Recognition of a GFA family protein by an antibody Fv

The target, a GFA family protein from Hwanghaeella grinnelliae: MSDDRGGEHKGSCLCGGVRYTITGPLGGVTACHCRQCQKQTGLHFASIGVAFDDFRWDSEATLRRYRSSEKAERGFCCTCGSVLFWRNVMHDEIWITAGTLDQPTGVRIKQNVHTEFAGDFYTLPETTD

The starting Fv: VH: QVQLQQSGAELVRPGTSVKMSCKAAGYTSTEIVLGWIKQRPGHGLEWIGDIYIRDGLTNYNEKFKVKATLTADTSSVTAYMQLSSLTSEDSAIYYCTRPYGGAFGYWGQGTLVTVSA VL: DIVMTQSPSSLAMSVGQKVTLSCKSSQSLDYGPYSGNGLAWYQQKPGQSPKMLVYFVSNRYSGVPDRFIGSGSGTDFTLTISSVQAEDLADYFCQQDRDYRNTFGAGTKLELK

Structure prediction before any mutation:
């Protein structure tokens, strides 16, 4: 448990049926441009990685999980459709959708990944140091 | 809060097998991954593989895919590693690990394996 | 597999001095969904298990003193100890997990003069 910043960050799906709390500092946002991310979001998937020990669900009432490949799992709200997370089940962390965080978040997109698959209808988001 | 409890040291003969265990004490969920890392003096750290406790899904370092077999007992949240066809190069400390933020955040105390004729 | 090269192999320092440990990867390290989680640093004292210091390149693990600073990108990464203490005498390892396949550097031994 990180105690050097003490902060909490909350987030939810659009309807509130899925809610969560993250403890400690938030990392930088990564935008993933893979085809699965595009099909699920309509664009890229902007997320932050959070260790499971720093993450808790406050409500999973409308959370639905989809095993999108042998090792990948995606979570979304079955009522409102919000995309909540991606995870590799072989890793003890969750990639939470940045747009589901309560603002202000204090974070920026720092990296684009899998850009060779980016859709032809958009340009890559700008990144910061 | 999380403790990884590894089985005790093993003194074994070449050509035999050994099976060691790692229990994730203090866990209430089976949605965890346990990993195994080999350390020999002068050879640094080598990742062997990982196992997802809930369904036994594994990810191996290709170098160890024949040498090591990873299994799990979901009800006790325990991972096992069996090393086969032991040689002196298998003499090492074998650490059990659990990820934190995608790195090896938690480490067991290690299981010393000594392969001696 | 990605080769992690650490330098120097050993280093002798006095208490209070700044130490910079280098870790270079044979390929650029990405992090994110399907990529990996970047780079981590570990400390190992004699007779003990390794202890994580830094994950996600620069995030300090809980309880790790502020003097441990991870930085870098691409193929070049550093762990800086801003003011070395006697208890910092140890071996230091870096580790990458690009494509969720892990490799470690050979380590740097930090000794006190």
């Amino acid at each position: 448990m990180s105690d050097d910043r003490g902060g909490e960050h909350k987030g939810s799906c659009l309807c509130g049926g899925v809610r969560y709390t993250i403890t400690g500092p938030l990392g930088g946002v990564t935008a993933c441009h893979c085809r699965q991310c595009q099909k699920q979001t309509g664009l890229h998937f902007a997320s932050i990685g959070v260790a499971f020990d720093d993450f808790r669900w406050d409500s999973e009432a409308t959370l639905r999980r989809y095993r999108s490949s042998e090792k990948a799992e995606r979570g979304f709200c079955c009522t409102c459709g919000s995309v909540l997370f991606w995870r590799n089940v072989m890793h003890d962390e969750i990639w939470i959708t940045a747009g589901t965080l309560d603002q202000p978040t204090g974070v920026r997109i720092k990296q684009n990944v899998h850009t060779e698959f980016a859709g032809d209808f958009y340009t890559l988001p700008e990144t910061t140091d | 809060q999380v403790q990884l409890q590894q089985s005790g040291a093993e003194l074994v003969r070449p050509g035999t097998s050994v099976k060691m265990s790692c229990k994730a004490a203090g866990y209430t969920s089976t949605e965890i991954v346990l990993g195994w890392i080999k350390q020999r003096p002068g050879h640094g750290l080598e990742w062997i593989g990982d196992i997802y406790i809930r369904d036994g899904l594994t990810n191996y370092n290709e170098k160890f895919k024949v040498k090591a077999t990873l299994t799990a007992d979901t009800s006790s949240v325990t991972a096992y590693m069996q090393l086969s066809s032991l040689t002196s190069e298998d003499s090492a400390i074998y650490y059990c690990t659990r990820p934190y933020g995608g790195a090896f955040g938690y480490w067991g105390q290690g299981t010393l394996v000594t392969v001696s004729a | 597999d990605i080769v992690m090269t650490q330098s120097p192999s050993s280093l002798a320092m006095s208490v209070g001095q700044k130490v910079t440990l280098s870790c270079k990867s044979s390929q650029s390290l990405d992090y994110g969904p399907y990529s990996g989680n970047g780079l981590a640093w570990y400390q190992q004292k004699p007779g003990q298990s390794p202890k994580m210091l830094v994950y996600f390149v620069s995030n300090r693990y809980s309880g790790v003193p502020d003097r441990f600073i991870g930085s870098g990108s691409g193929t070049d990464f550093t762990l800086t100890i801003s003011s070395v203490q006697a208890e910092d005498l140890a071996d230091y390892f870096c580790q990458q997990d690009r494509d969720y396949r892990n490799t470690f550097g050979a380590g740097t031994k930090l000794e006190l003069k």

Numbering is sequential along each chain. Binder residues carry the prefix VH or VL, and all others belong to the target. Every structure and every shift in binding was predicted by computation, and none was checked by measurement.

The site combined strand residues, including G49 to A51, R67, E73, R87, E93 and W95, with loops bearing D53, E70, K71 and V89 to D92. At the start, VH E31, VH R54 and VH D55 formed salt bridges with R87, E73 and R67 respectively, and VH R98 paired with both D53 and D92. CDR-L1 lay against the target aromatics F45, W86 and W95. Each mutant was compared with the template, the best design up to that point.

1. VH L57E greatly reduced predicted binding. The CDR-H2 leucine had rested against target E70, K71 and M90, and the mutant could not be placed reliably. Glutamate probably made a poor neighbor for both the nonpolar M90 and the like-charged E70. The template stayed as it was.

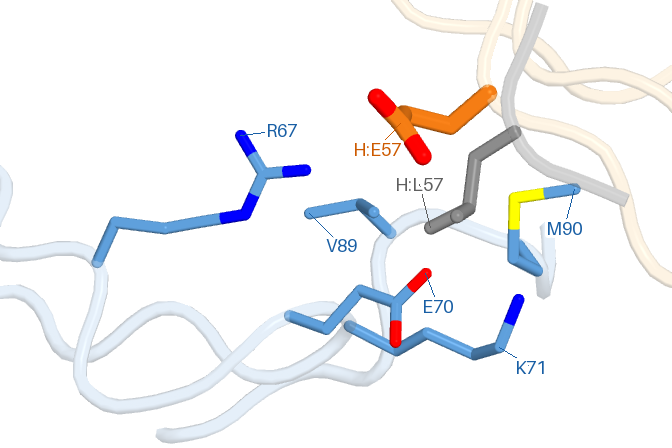
VH L57E, with the old side chain gray, the new one orange and target R67, E70, K71, V89 and M90 blue. In every panel, a dashed line is a polar contact in that particular model; the description keeps to bonds found in a majority of the models.

2. VH Y100W + VL G32A was expected to be a much weaker binder and was dropped. The tyrosine had contacted target A51 and D53 and hydrogen-bonded to D54, while the glycine grazed T30 and W95. No dependable complex emerged, so the loss of the hydroxyl could not be separated from the added bulk at either position.

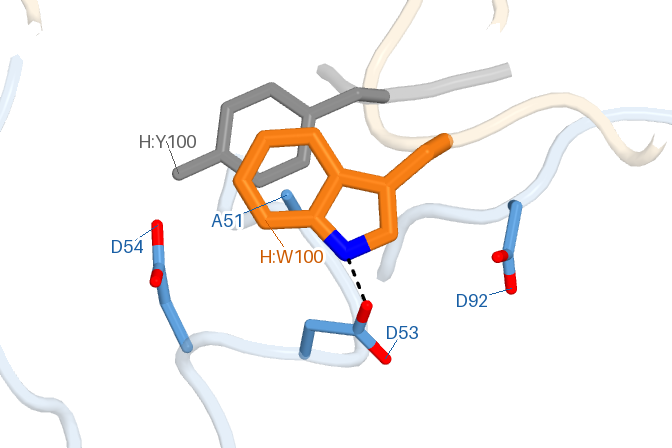
VH Y100W beside target A51, D53, D54 and D92.

3. VH V33T was computed to be unfavorable. The CDR-H1 valine had lain against target M90. Threonine has a similar shape but trades a methyl for a hydroxyl, which may have gone without a partner in this template. The mutant's placement was too uncertain to tell, and valine stayed.

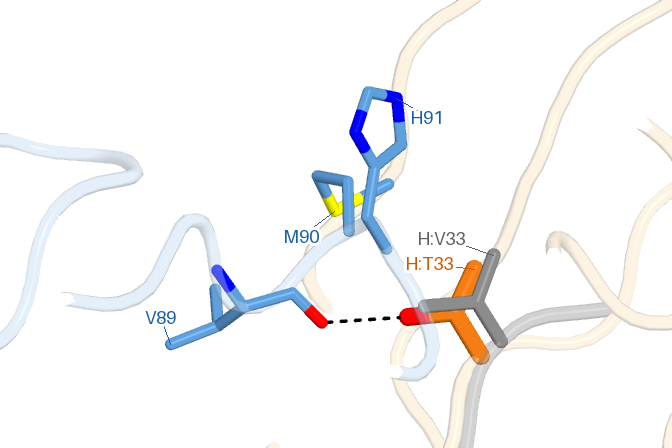
VH V33T near target V89, M90 and H91.

4. With VH N59W + VL G32L, computed binding went down sharply. The asparagine had only brushed target K71 and M90, as the glycine had T30 and W95. Light contact need not mean spare room, and either larger side chain may have caused crowding. The mutant had no well-defined binding mode and was discarded.

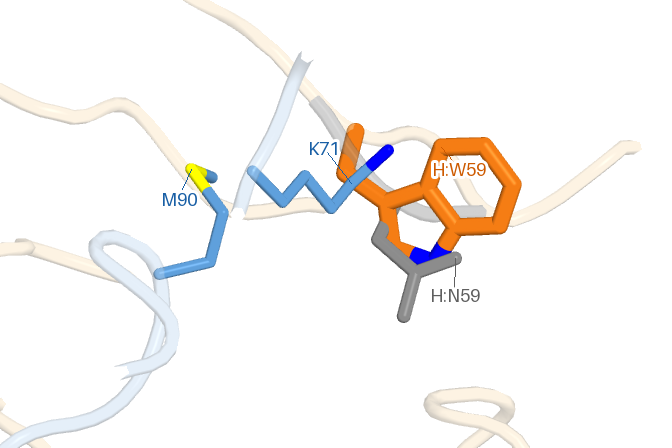
VH N59W next to target K71 and M90.

5. VH G102L decreased predicted affinity and was not kept. The glycine had made marginal contact with target H91 and E93. Leucine packed against H91, but the Fv shifted: VL P33 left W95, VL Y34 stopped packing against W86, and VL N37 lost its hydrogen bond to H91. The local gain apparently cost more elsewhere.

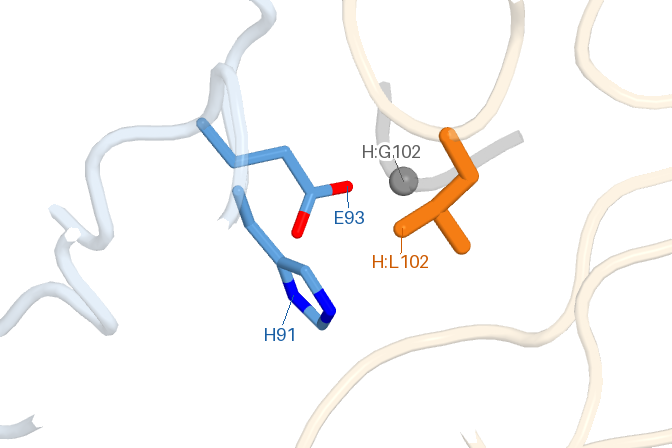
VH G102L with target H91 and E93.

6. VH L57I + VH Y100W was computed to be strongly unfavorable, leaving the template in place. Isoleucine moved the branch point of the side chain that had met target E70, K71 and M90, and tryptophan again removed the hydroxyl that had bonded to D54. No trustworthy structure resulted. Suspicion fell on VH Y100W, shared with mutant 2, but it was never tested alone.

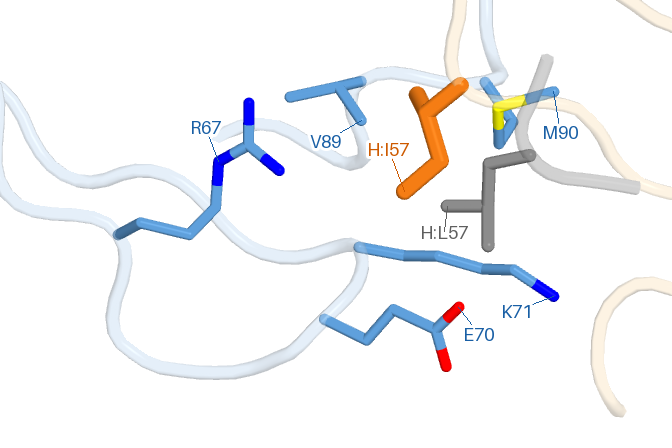
VH L57I among target R67, E70, K71, V89 and M90.

7. For VH G102A + VH Y106V, predicted affinity fell steeply, and both changes were dropped. Alanine added a methyl near target H91 and E93, while valine could not replace the tyrosine's hydrogen bond to D53. Either might have been responsible, and the mutant's contacts remained unresolved.

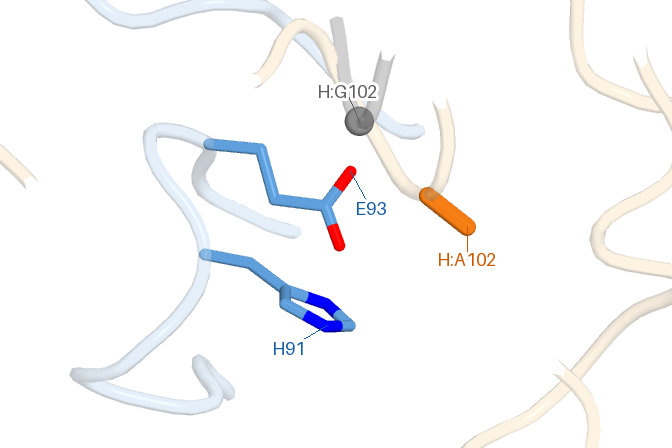
VH G102A beside target H91 and E93.

8. VH Y27I + VH P99L left predicted binding essentially unchanged. Neither residue at VH position 27 made a lasting contact with the target. In CDR-H3, the proline had leaned on target D92 and the leucine leaned on H91 instead, seemingly an even exchange. The template was retained.

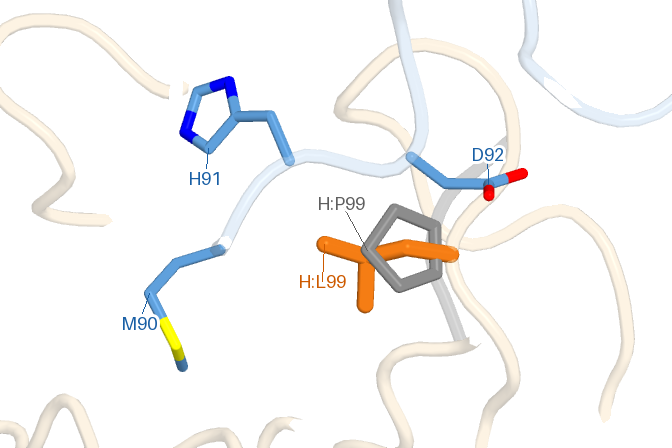
VH P99L near target M90, H91 and D92.

9. VL Y31E + VL Y100G was expected to be a weaker binder and was set aside. VL Y31 had packed against target Q111, and VL Y100 against N88 and H91. Removing both rings plausibly gave up useful contact surface, although the mutant's position on the target was uncertain.

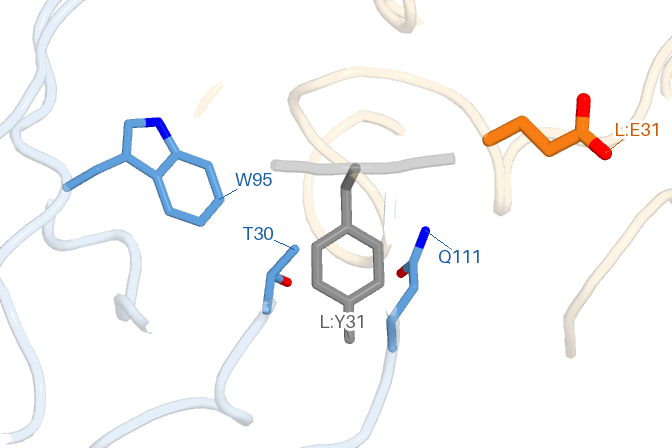
VL Y31E, laid onto the earlier design's pose, with target T30, W95 and Q111.

10. VH Y106N sent computed binding far down and was rejected. The tyrosine had hydrogen-bonded to target D53, and no convincing complex was obtained without it. Asparagine is polar but much shorter. Together with the valine of mutant 7, this suggested that the position needed tyrosine's reach, its ring, or both.

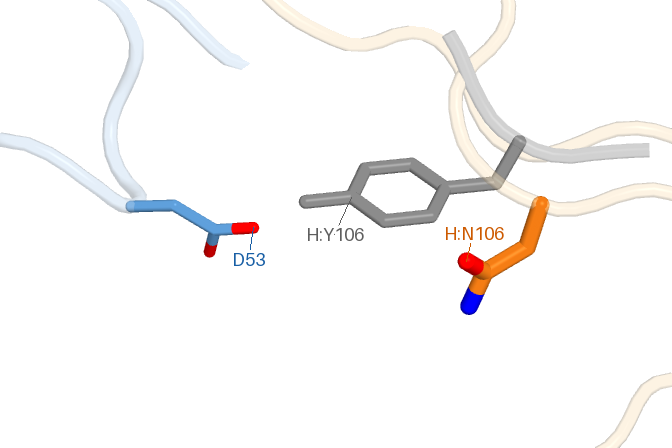
VH Y106N and target D53.

11. VH G101W greatly increased predicted affinity. The glycine had scarcely reached target A51, D92 and E93, whereas the indole lay across G49, V50, A51 and E93. The small side chains of this strand probably left a surface suited to a broad, flat ring. The Fv shifted, bringing VL Y34 onto W95 and VH E31 near the like-charged E60, while VH Y106 replaced VH Y100 in packing against D53. This mutant became the template.

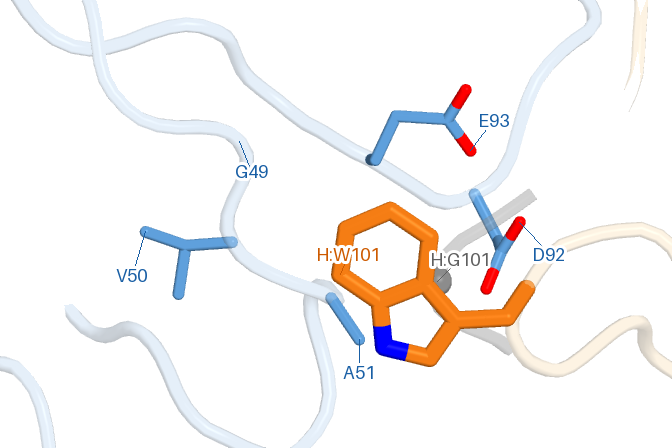
VH G101W with target G49, V50, A51, D92 and E93.

12. VH V33T + VH A103G improved predicted binding, and both changes were carried forward. Threonine kept the contact with target M90 and added a hydrogen bond to the V89 backbone. VH position 103 had no persistent contact before or after. VH P99 gained H91, VH W101 exchanged A51 for W95, and VL Y34 bonded to S47. VH E31 was no longer near E60, and VH Y106 lost its packing against D53. Since VH V33T alone had been computed to be unfavorable in mutant 3, its value may have depended on the shifted binding position or on the accompanying glycine.

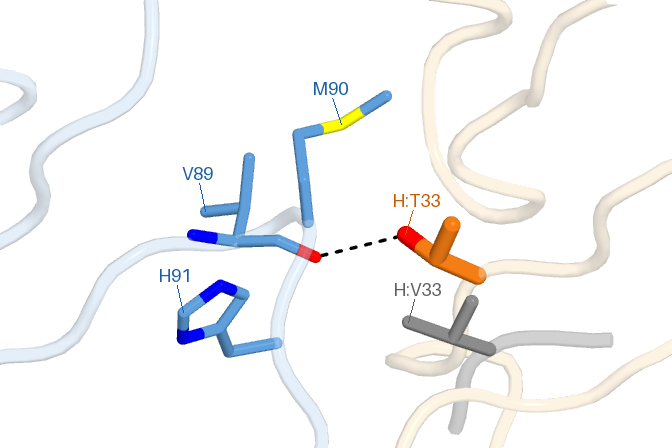
VH V33T beside target V89, M90 and H91.

13. With VL D99N + VL Y100D, computed binding went up, giving a new template. The CDR-L3 tyrosine had by then packed against target K71, N88 and H91 and hydrogen-bonded to N88. Aspartate formed a salt bridge with K71 and hydrogen bonds to both N88 and H91, a good chemical match for this polar, basic patch. That was the likelier source of the gain, since VL position 99 made no steady contact, but the changes were not separated.

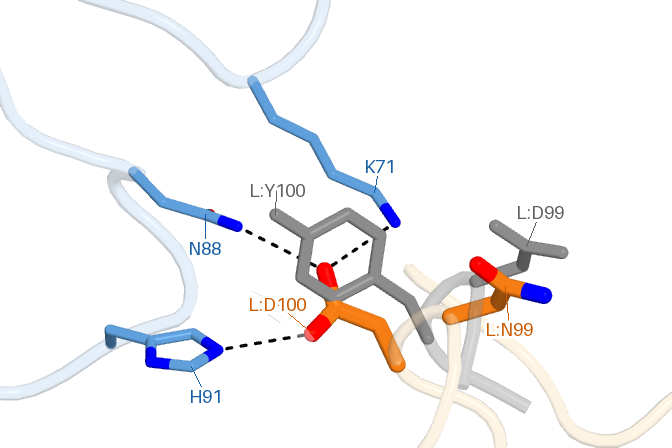
VL D99N + VL Y100D with target K71, N88 and H91.

14. VH Y52H + VL Y34F was computed to be highly unfavorable and was discarded. Histidine preserved the contact with target V89 but lost the hydrogen bond to R87. Phenylalanine kept W95 but traded T30 and V113 for C32, F45 and W86. VH E31 also lost a salt bridge to R65. The missing polar contacts may have outweighed the new packing and a new bond from the VH W101 backbone to E93.

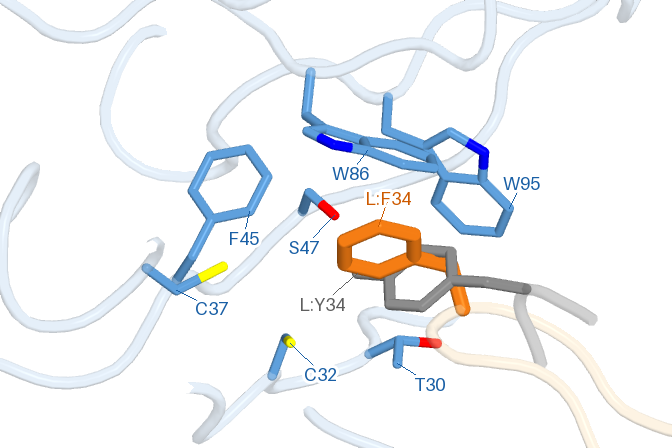
VL Y34F, with the old binder laid onto the new pose, among target T30, C32, F45, W86 and W95.

15. VH R54L + VH Y100L reduced predicted binding, so the template stood. The arginine had paired with target E73 despite lying near R65 and R67, and its replacement found no steady partner. VH L100 packed against A51 and E93, where tyrosine had only skimmed A51. Backbone hydrogen bonds formed from CDR-H3 to D92 and E93, and VL F56 met W95, while VH P99 lost its packing against D92. The lost salt bridge was a plausible cause of the net decline.

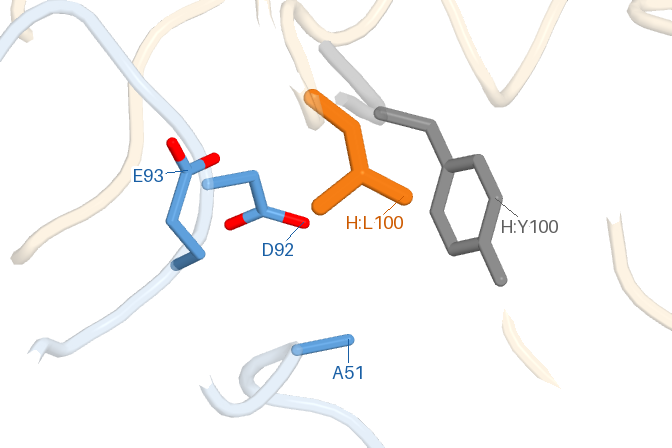
VH Y100L near target A51, D92 and E93.

16. VH Y52K + VH R98Y was expected to be a far weaker binder and was not adopted. Lysine set a positive charge beside target R87, where tyrosine had offered a hydrogen bond and packed against V89. Replacing VH R98 removed the salt bridges to D53 and D92. The Fv moved, and VH E31 lost its bond to R65, as VH T33 did to V89. New contacts by VH T28 and VL P33 apparently could not offset the poorer charge matching.

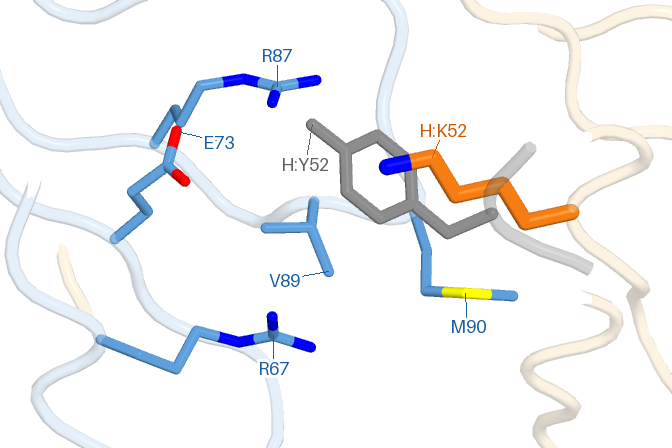
VH Y52K among target R67, E73, R87, V89 and M90.

17. For VH W101F + VL Y34P, predicted affinity decreased, and the template was kept. Phenylalanine retained the tryptophan's partners, adding target A51 and a backbone hydrogen bond to E93. Proline touched W86 but gave up the tyrosine's contacts with T30, W95 and V113, although VL F56 reached W95. The contacts pointed toward the CDR-L1 change as the cause, without excluding a cost from the smaller CDR-H3 ring.

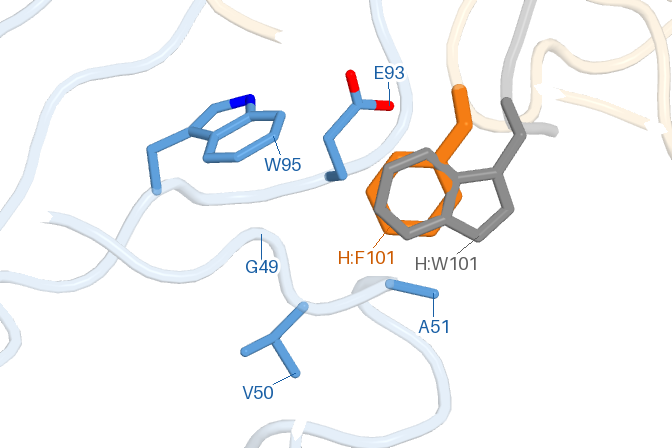
VH W101F with target G49, V50, A51, E93 and W95.

The best design was mutant 13, which carried VH V33T + VH G101W + VH A103G + VL D99N + VL Y100D. Its interface was modelled with confidence, and it was expected to be a much stronger binder than the starting Fv.

Its sequence: VH: QVQLQQSGAELVRPGTSVKMSCKAAGYTSTEITLGWIKQRPGHGLEWIGDIYIRDGLTNYNEKFKVKATLTADTSSVTAYMQLSSLTSEDSAIYYCTRPYWGGFGYWGQGTLVTVSA VL: DIVMTQSPSSLAMSVGQKVTLSCKSSQSLDYGPYSGNGLAWYQQKPGQSPKMLVYFVSNRYSGVPDRFIGSGSGTDFTLTISSVQAEDLADYFCQQDRNDRNTFGAGTKLELK

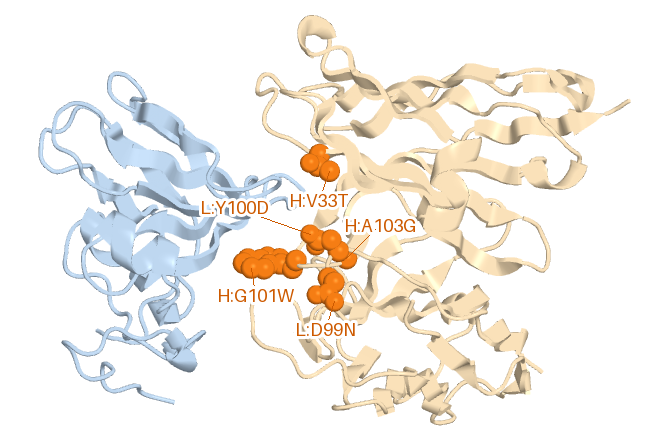
The whole complex, with the target pale blue, the binder pale orange and the side chains that differ from the start as orange spheres.

The predictions favored, above all, a large aromatic side chain at VH 101, lying over target G49, V50, E93 and W95. Tryptophan there was the only single change shown to improve computed binding. In that setting they also favored threonine at VH 33, bonded to the V89 backbone, and aspartate at VL 100, facing K71, N88 and H91, each alongside its companion change.

Around these positions, the favored interface matched charges: acidic VH E31 and VH D55 faced target R65, R87 and R67, and basic VH R54 and VH R98 faced E73, D53 and D92. It kept nonpolar VH L57 against M90, and tyrosines at VH 52 for R87, VH 106 for D53 and VL 34 for T30, W95 and V113. The predictions argued against an acid at VH 57, a short side chain at VH 106 and bulk at VH 102. Less certainly, because the changes came in pairs, they also disfavored enlarging VL G32, tryptophan at VH 100, a positive charge beside R87 and removal of either salt-bridging arginine.